# Nanobody mutants against a bacterial XRE family transcriptional regulator

The nanobody covered a mostly helical surface of the XRE family regulator, where hydrophobic side chains lay among charged ones, along with part of the N-terminal loop.

Target sequence: MEKITKSSGNVFKDLGFKPEESAIYTLRAELMSNLRKTIREREWTQETAAKTLGIGQSRVSDLMRGKWEKFSLDMLITLATRAGKHIDITVT

Starting nanobody: QLQLVESGGGLVQAGGSLRLSCTASGSTWGMGWFRQGPGKEREFVAYIFVYSGWIYYADSVKGRFTISRDNAKNTLYLQMNSLKSEDTAVYYCAATDDDDMRIPVWGKGTRVTVSS

Co-folded model of the target and the binder:
């Protein structure tokens, strides 16, 4: 009986990135994860995703492979919005 | 859910070497190693972002430890050379998957003891 326990988590904090870096990387990771999940749930081909998101198929491939360093926060907000998502940011 | 199995821990004399392995049950976005020594908090050791190839090391292990990956086997390695007593810890494999790139899952850990 093996258990895998998730951290309280945020890998960026666990790695020791500065707070400002962790905040940005967290938002980018969350948006990318949501967008990739949306593409999978809607069963879009890479061609359909490319047309809907307004980017090339190679960029869709980068997105689906999790190459987060190739997508700025601005780009991820843009793509999520084109996918029909509403983006709200809460500052506490 | 992604599962991680570590192996390779053991007892080794200071100055010695040891190689840890971690096999993931599925695709990972990032993988790495953390450790927790006796009476200490868990600390970062090394991490790789799988697709970009970016690798990060804690300052305390740079030049002595090398992280690497066999993509065909979904297996992460940590080669530990020039081991010191302060490297004694339970070493945990950590990975993030494609569905949650922020929150890692953890293995059960493998114990490394460095004797002088």
């Amino acid at each position: 009986m093996e258990k895998i326990t998730k951290s309280s988590g945020n890998v960026f904090k666990d790695l020791g990135f500065k707070p400002e870096e962790s905040a940005i990387y967290t938002l980018r990771a969350e948006l990318m994860s949501n967008l990739r999940k949306t593409i999978r749930e809607r069963e879009w081909t890479q061609e359909t995703a490319a047309k809907t998101l307004g980017i090339g198929q190679s960029r869709v491939s980068d997105l689906m492979r999790g190459k987060w360093e190739k997508f700025s926060l601005d780009m991820l907000i843009t793509l999520a919005t084109r996918a029909g998502k509403h983006i709200d940011i809460t500052v506490t | 859910q992604l599962q991680l199995v570590e192996s390779g821990g053991g007892l080794v004399q200071a100055g010695g070497s040891l190689r840890l392995s971690c096999t993931a049950s599925g695709s990972t976005w990032g993988m790495g190693w953390f450790r927790q020594g006796p009476g200490k908090e868990r600390e970062f050791v090394a991490y790789i972002f799988v697709y970009s190839g970016w690798i990060y090391y804690a300052d305390s292990v740079k030049g002595r430890f090398t992280i690497s990956r066999d993509n065909a086997k979904n297996t992460l390695y940590l080669q530990m050379n020039s081991l010191k007593s302060e490297d004694t810890a339970v070493y945990y494999c950590a990975a993030t998957d494609d569905d949650d790139m922020r929150i890692p899952v953890w293995g059960k850990g493998t114990r490394v003891t460095v004797s002088s």

All structures and binding changes were computed, with nothing measured at the bench. Numbering is sequential along each chain rather than by an antibody scheme, and residues are the nanobody's unless marked as the target's.

## F49V and Y51L

In the starting design, F49 lay against target F12, L15 and W68, and Y51 against target R65. Predicted affinity held steady, and neither mutation was kept. L51 still reached target R65 while V49 only grazed target W68, a loss of packing with no evident cost.

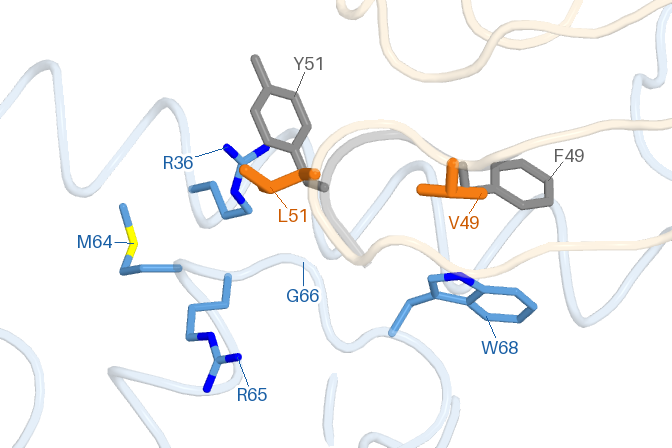
F49V and Y51L near target R65 and W68, with old side chains gray (overlaid on the new pose), new ones orange and target residues blue. These views use one predicted model apiece and draw its polar contacts as dashes; only those that persist from model to model count as bonds in the text.

## Y51G and D98L

Y51 touched target R65, while D98 held target R36 through a salt bridge and a backbone hydrogen bond. The pair left predicted affinity about level and was set aside. G51 made almost no contact, but L98 packed against target R36 and D99 took over the salt bridge, perhaps compensating.

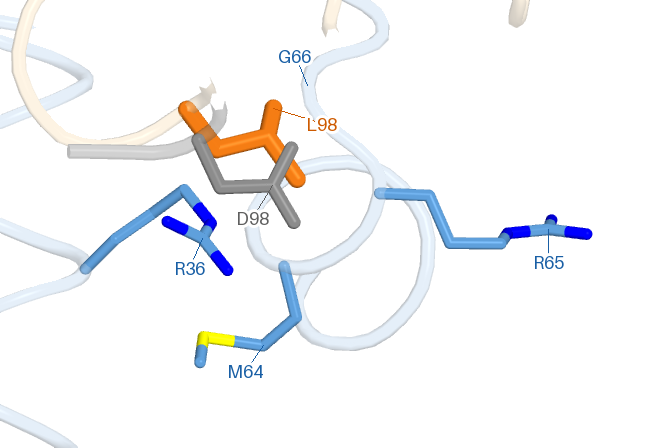
D98L beside target R36 and R65.

## Y51G and D98F

This mutant again replaced the side chains facing target R65 and R36. Predicted affinity rose, making it the current lead. F98 spread across target R36, R65 and G66, with a backbone hydrogen bond to target S33. Since the previous mutant shared Y51G, the ring's wider reach probably made the difference.

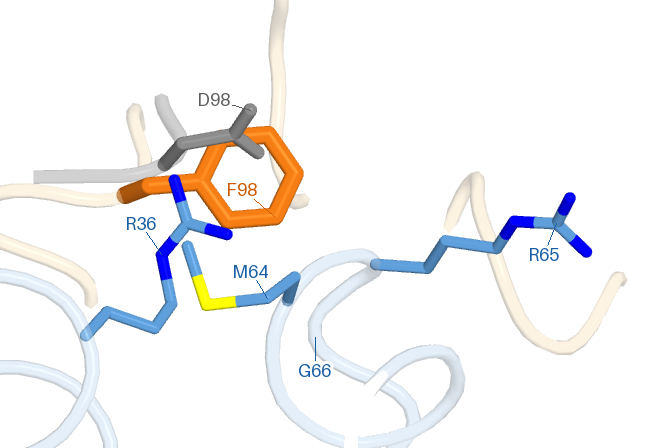
D98F with target R36, R65 and G66.

## F49W

F49 sat among target F12, L15 and W68. With tryptophan, predicted affinity fell, so phenylalanine stayed. W49 met the same three residues, though its larger ring may have fitted them less comfortably.

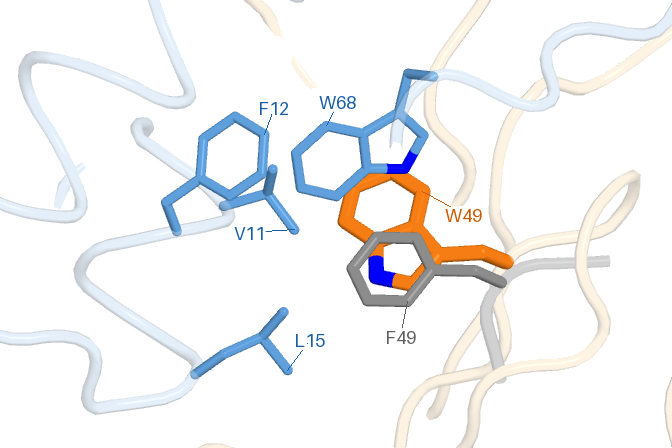
F49W among target F12, L15 and W68.

## M101V

M101 rested on target A29, M32 and S33. Predicted affinity hardly moved, and methionine was retained. V101 exchanged target M32 for E30 on the same helix, suggesting some tolerance of side-chain shape.

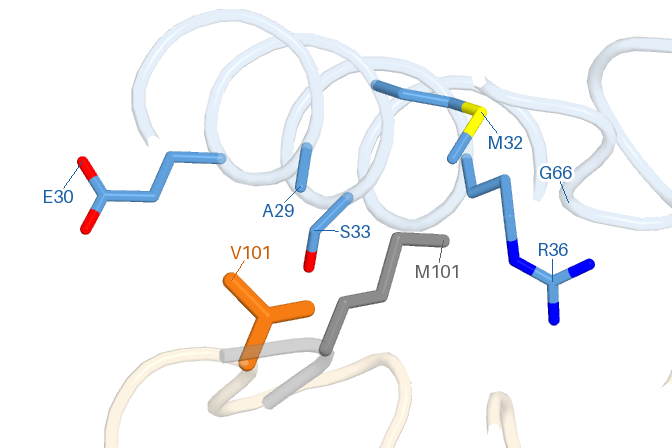
M101V along target A29, E30, M32 and S33.

## F98T

F98 spanned target R36, R65 and G66. Threonine lowered predicted affinity and was dropped. T98 touched only target R36 and lost the backbone bond to target S33, supporting the idea that this site favored a broad ring.

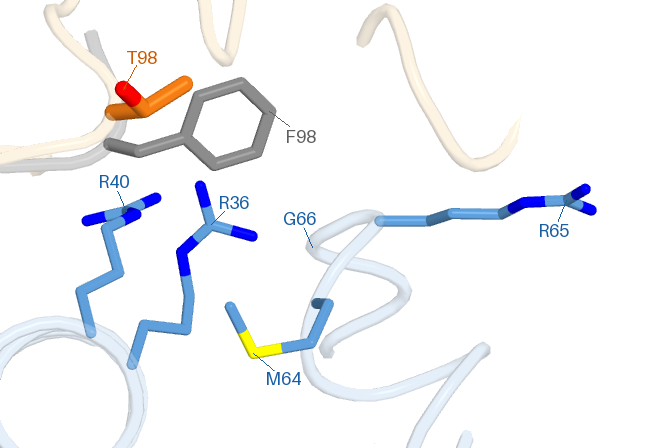
F98T near target R36, R65 and G66.

## P104L

P104 contacted only target V11. Predicted affinity went up, and the mutant became the current lead. L104 packed against target V11 and D14 and made a backbone hydrogen bond to target S7. Replacing proline frees a backbone NH and relaxes the chain, which may have helped it settle along the target's loop.

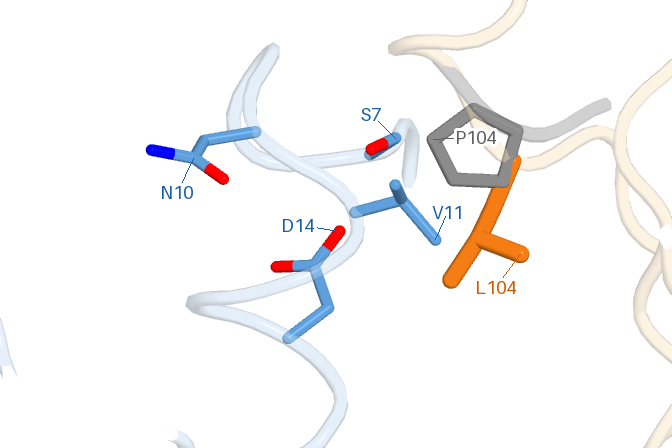
P104L with target S7, V11 and D14.

## Y56F and D99I

Y56 leaned on target F17, and D99 just brushed target S33. Predicted affinity fell sharply, and both mutations were discarded. F56 kept its contact and I99 reached target S33 and R40, but F34, T96 and F98 each lost an interaction. Removing an acid near basic target residues may have hurt, though neither mutation was tested alone.

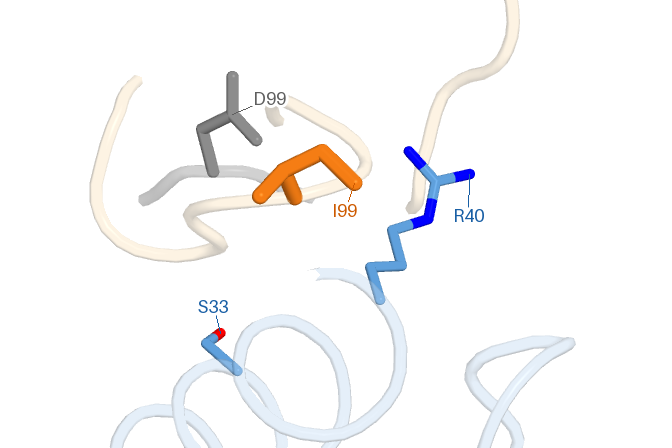
D99I beside target S33 and R40.

## W54T and L104Y

W54 lay against target E69, and L104 against target V11 and D14. Together the mutations raised predicted affinity and entered the current lead. T54 hydrogen-bonded to target E69, while Y104 bonded to target D14 and extended over target G9 and N10. Hydroxyls suit carboxylate partners, so either could have contributed.

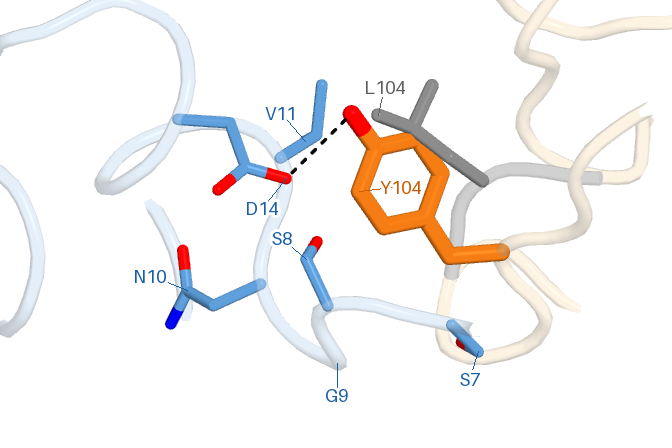
L104Y along target G9, N10, V11 and D14.

## Y47M

Y47 covered target V11 and L15. A steep fall in predicted affinity followed, so tyrosine remained. M47 kept only target L15, and W29, F98 and Y104 lost contacts too. The rigid ring probably braced the wider interface better than a flexible chain.

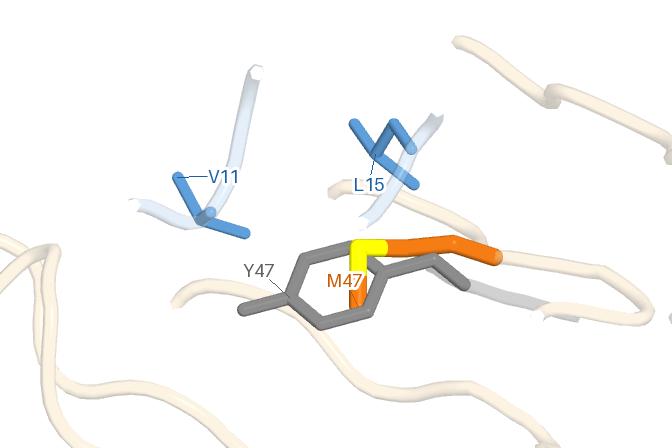
Y47M with target V11 and L15.

## F49N and F98L

F49 contacted target L15 and W68, and F98 target R36 and R65. Predicted affinity plunged, leaving the current lead in place. The mutant could not be placed reliably on the target, so the loss of aromatic packing was only a plausible cause.

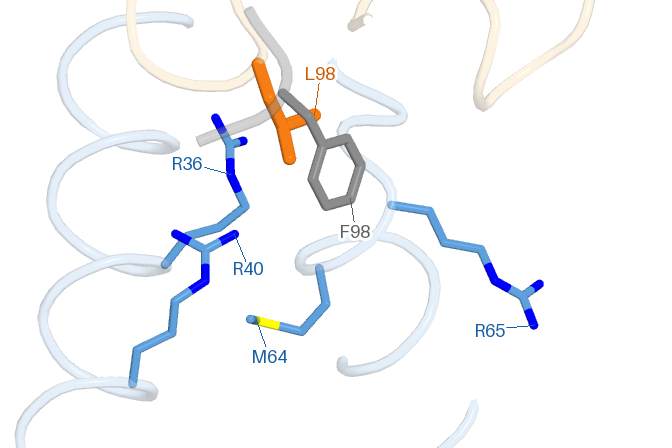
F98L in the region of target R36 and R65.

## T96V and F98V

T96 touched target V11, while F98 lay over target R36 and R65. This pair was rejected after a large drop in predicted affinity. V96 preserved its contact, but V98 scarcely reached target S33 and R36, and Y104 lost contacts with the target's loop. The earlier F98T result made position 98 the likelier cause, without clearing T96V.

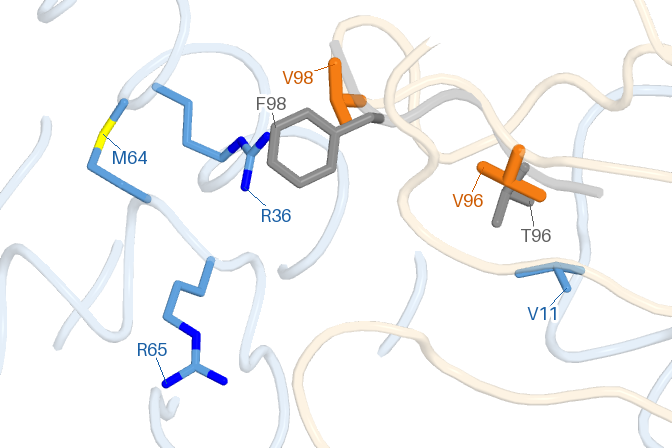
T96V and F98V with target V11, R36 and R65.

## F49I

The F49 ring rested against target L15 and W68. Isoleucine sent predicted affinity far lower and was not kept. No dependable binding geometry emerged. Ring shape may have mattered in this background, but the contacts did not explain why valine had been tolerated earlier alongside Y51L.

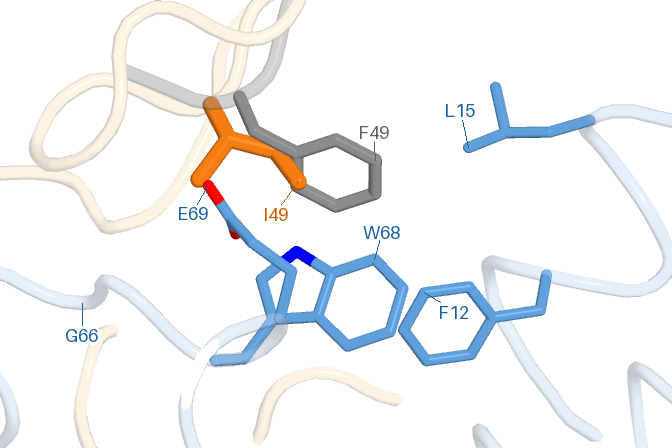
F49I near target F12, L15 and W68.

## T54Y and M101W

T54 hydrogen-bonded to target E69, and M101 ran along target A29, M32, S33 and R36. Predicted affinity was essentially unchanged, so the current lead stood. Y54 packed against target E69 without the bond, and W101 met target F12, T26, A29 and E30. Gains and losses may have cancelled.

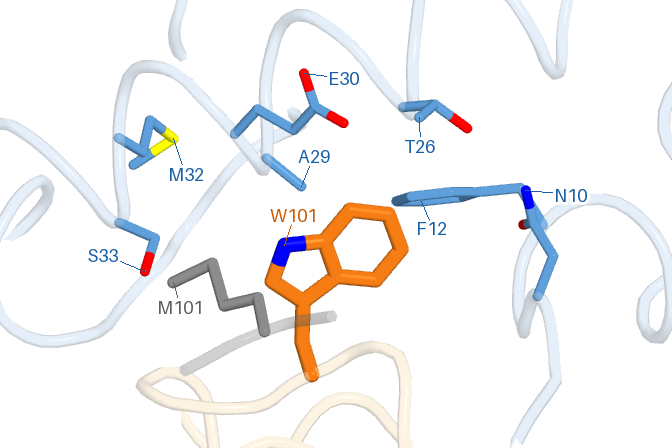
M101W among target F12, T26, A29 and E30.

## T54S

T54's partner was again target E69. Serine lifted predicted affinity and was carried forward. The hydrogen bond survived, and R102 gained a salt bridge to target E30 and a backbone bond to target G9. Losing a methyl group may have allowed a small readjustment, though the local contacts offered no clear explanation.

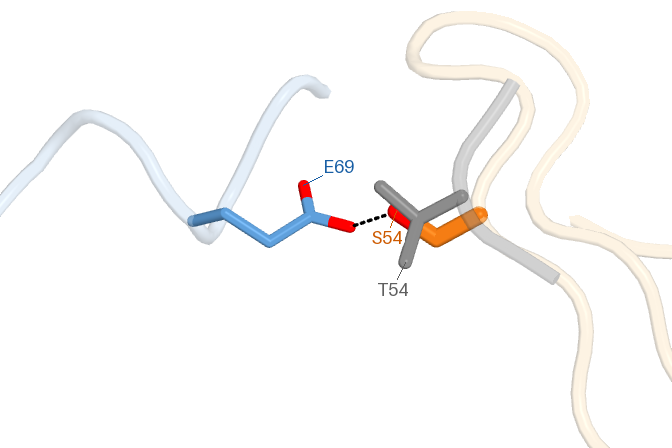
T54S beside target E69.

## V105K

V105 touched target K6. There was no appreciable change in predicted affinity, and valine stayed. K105 found no stable partner and nearby backbone bonds were lost, suggesting that these contacts contributed little.

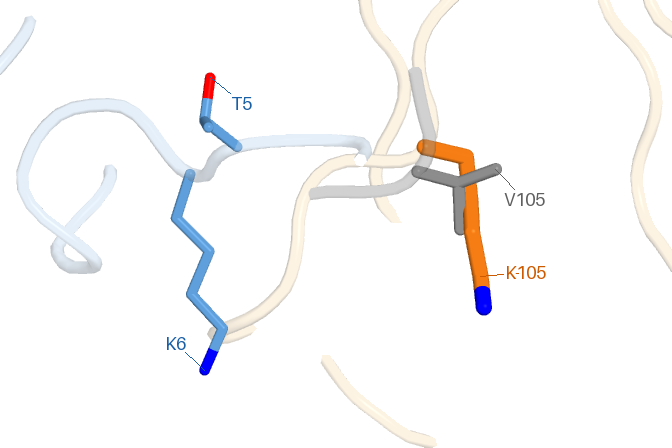
V105K near target T5 and K6.

## W29D

W29 nestled among target F12, A29, G66 and W68, hydrogen-bonding to the target G66 backbone. Predicted affinity rose, and aspartate joined the current lead. The nanobody shifted: D29 formed a salt bridge with target R36, F98 moved onto target A29 and M32, and F49 regained target F12. The gain probably came from pairing the arginine with an acid while phenylalanines covered the vacated hydrophobic surface.

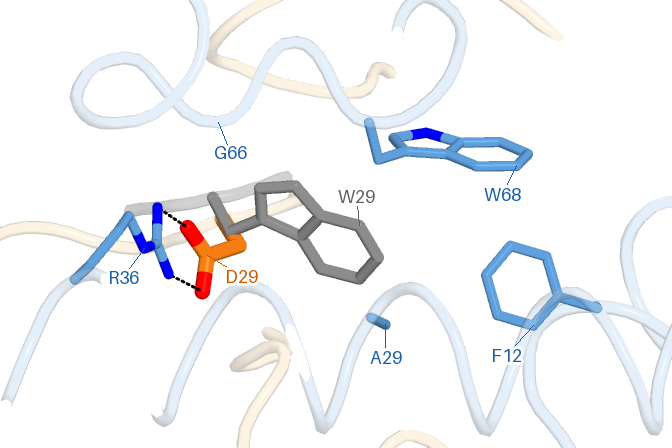
W29D with target F12, A29, R36, G66 and W68.

## W29D, Y51G, W54S, D98F and P104Y together

The best design carried these five mutations, with a confidently modelled interface and predicted affinity far above that of the start.

Final nanobody: QLQLVESGGGLVQAGGSLRLSCTASGSTDGMGWFRQGPGKEREFVAYIFVGSGSIYYADSVKGRFTISRDNAKNTLYLQMNSLKSEDTAVYYCAATDFDDMRIYVWGKGTRVTVSS

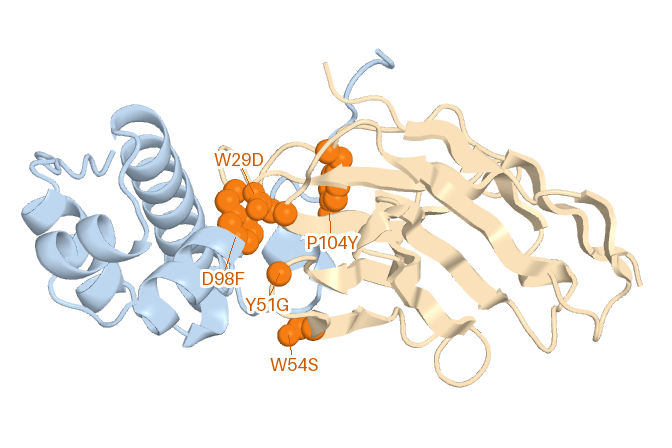
The final complex, with the target pale blue, the nanobody pale orange and side chains differing from the start as orange spheres.

The predictions favored aromatic rings on the target's hydrophobic surface: Y47 on target V11 and L15, F49 on target F12, L15 and W68, and F98 on target A29, M32, G66 and W68. Around them, they favored partners for the target's charges: an acid at 29 for target R36, a small hydroxyl side chain at 54 for target E69, and probably tyrosine at 104 for target D14.

Positions 101 and 105 tolerated the substitutions tried. The predictions argued against methionine at 47, replacing F49, short branched side chains at 98 and proline at 104, and less certainly against removing D99, which ended in a salt bridge with target K37.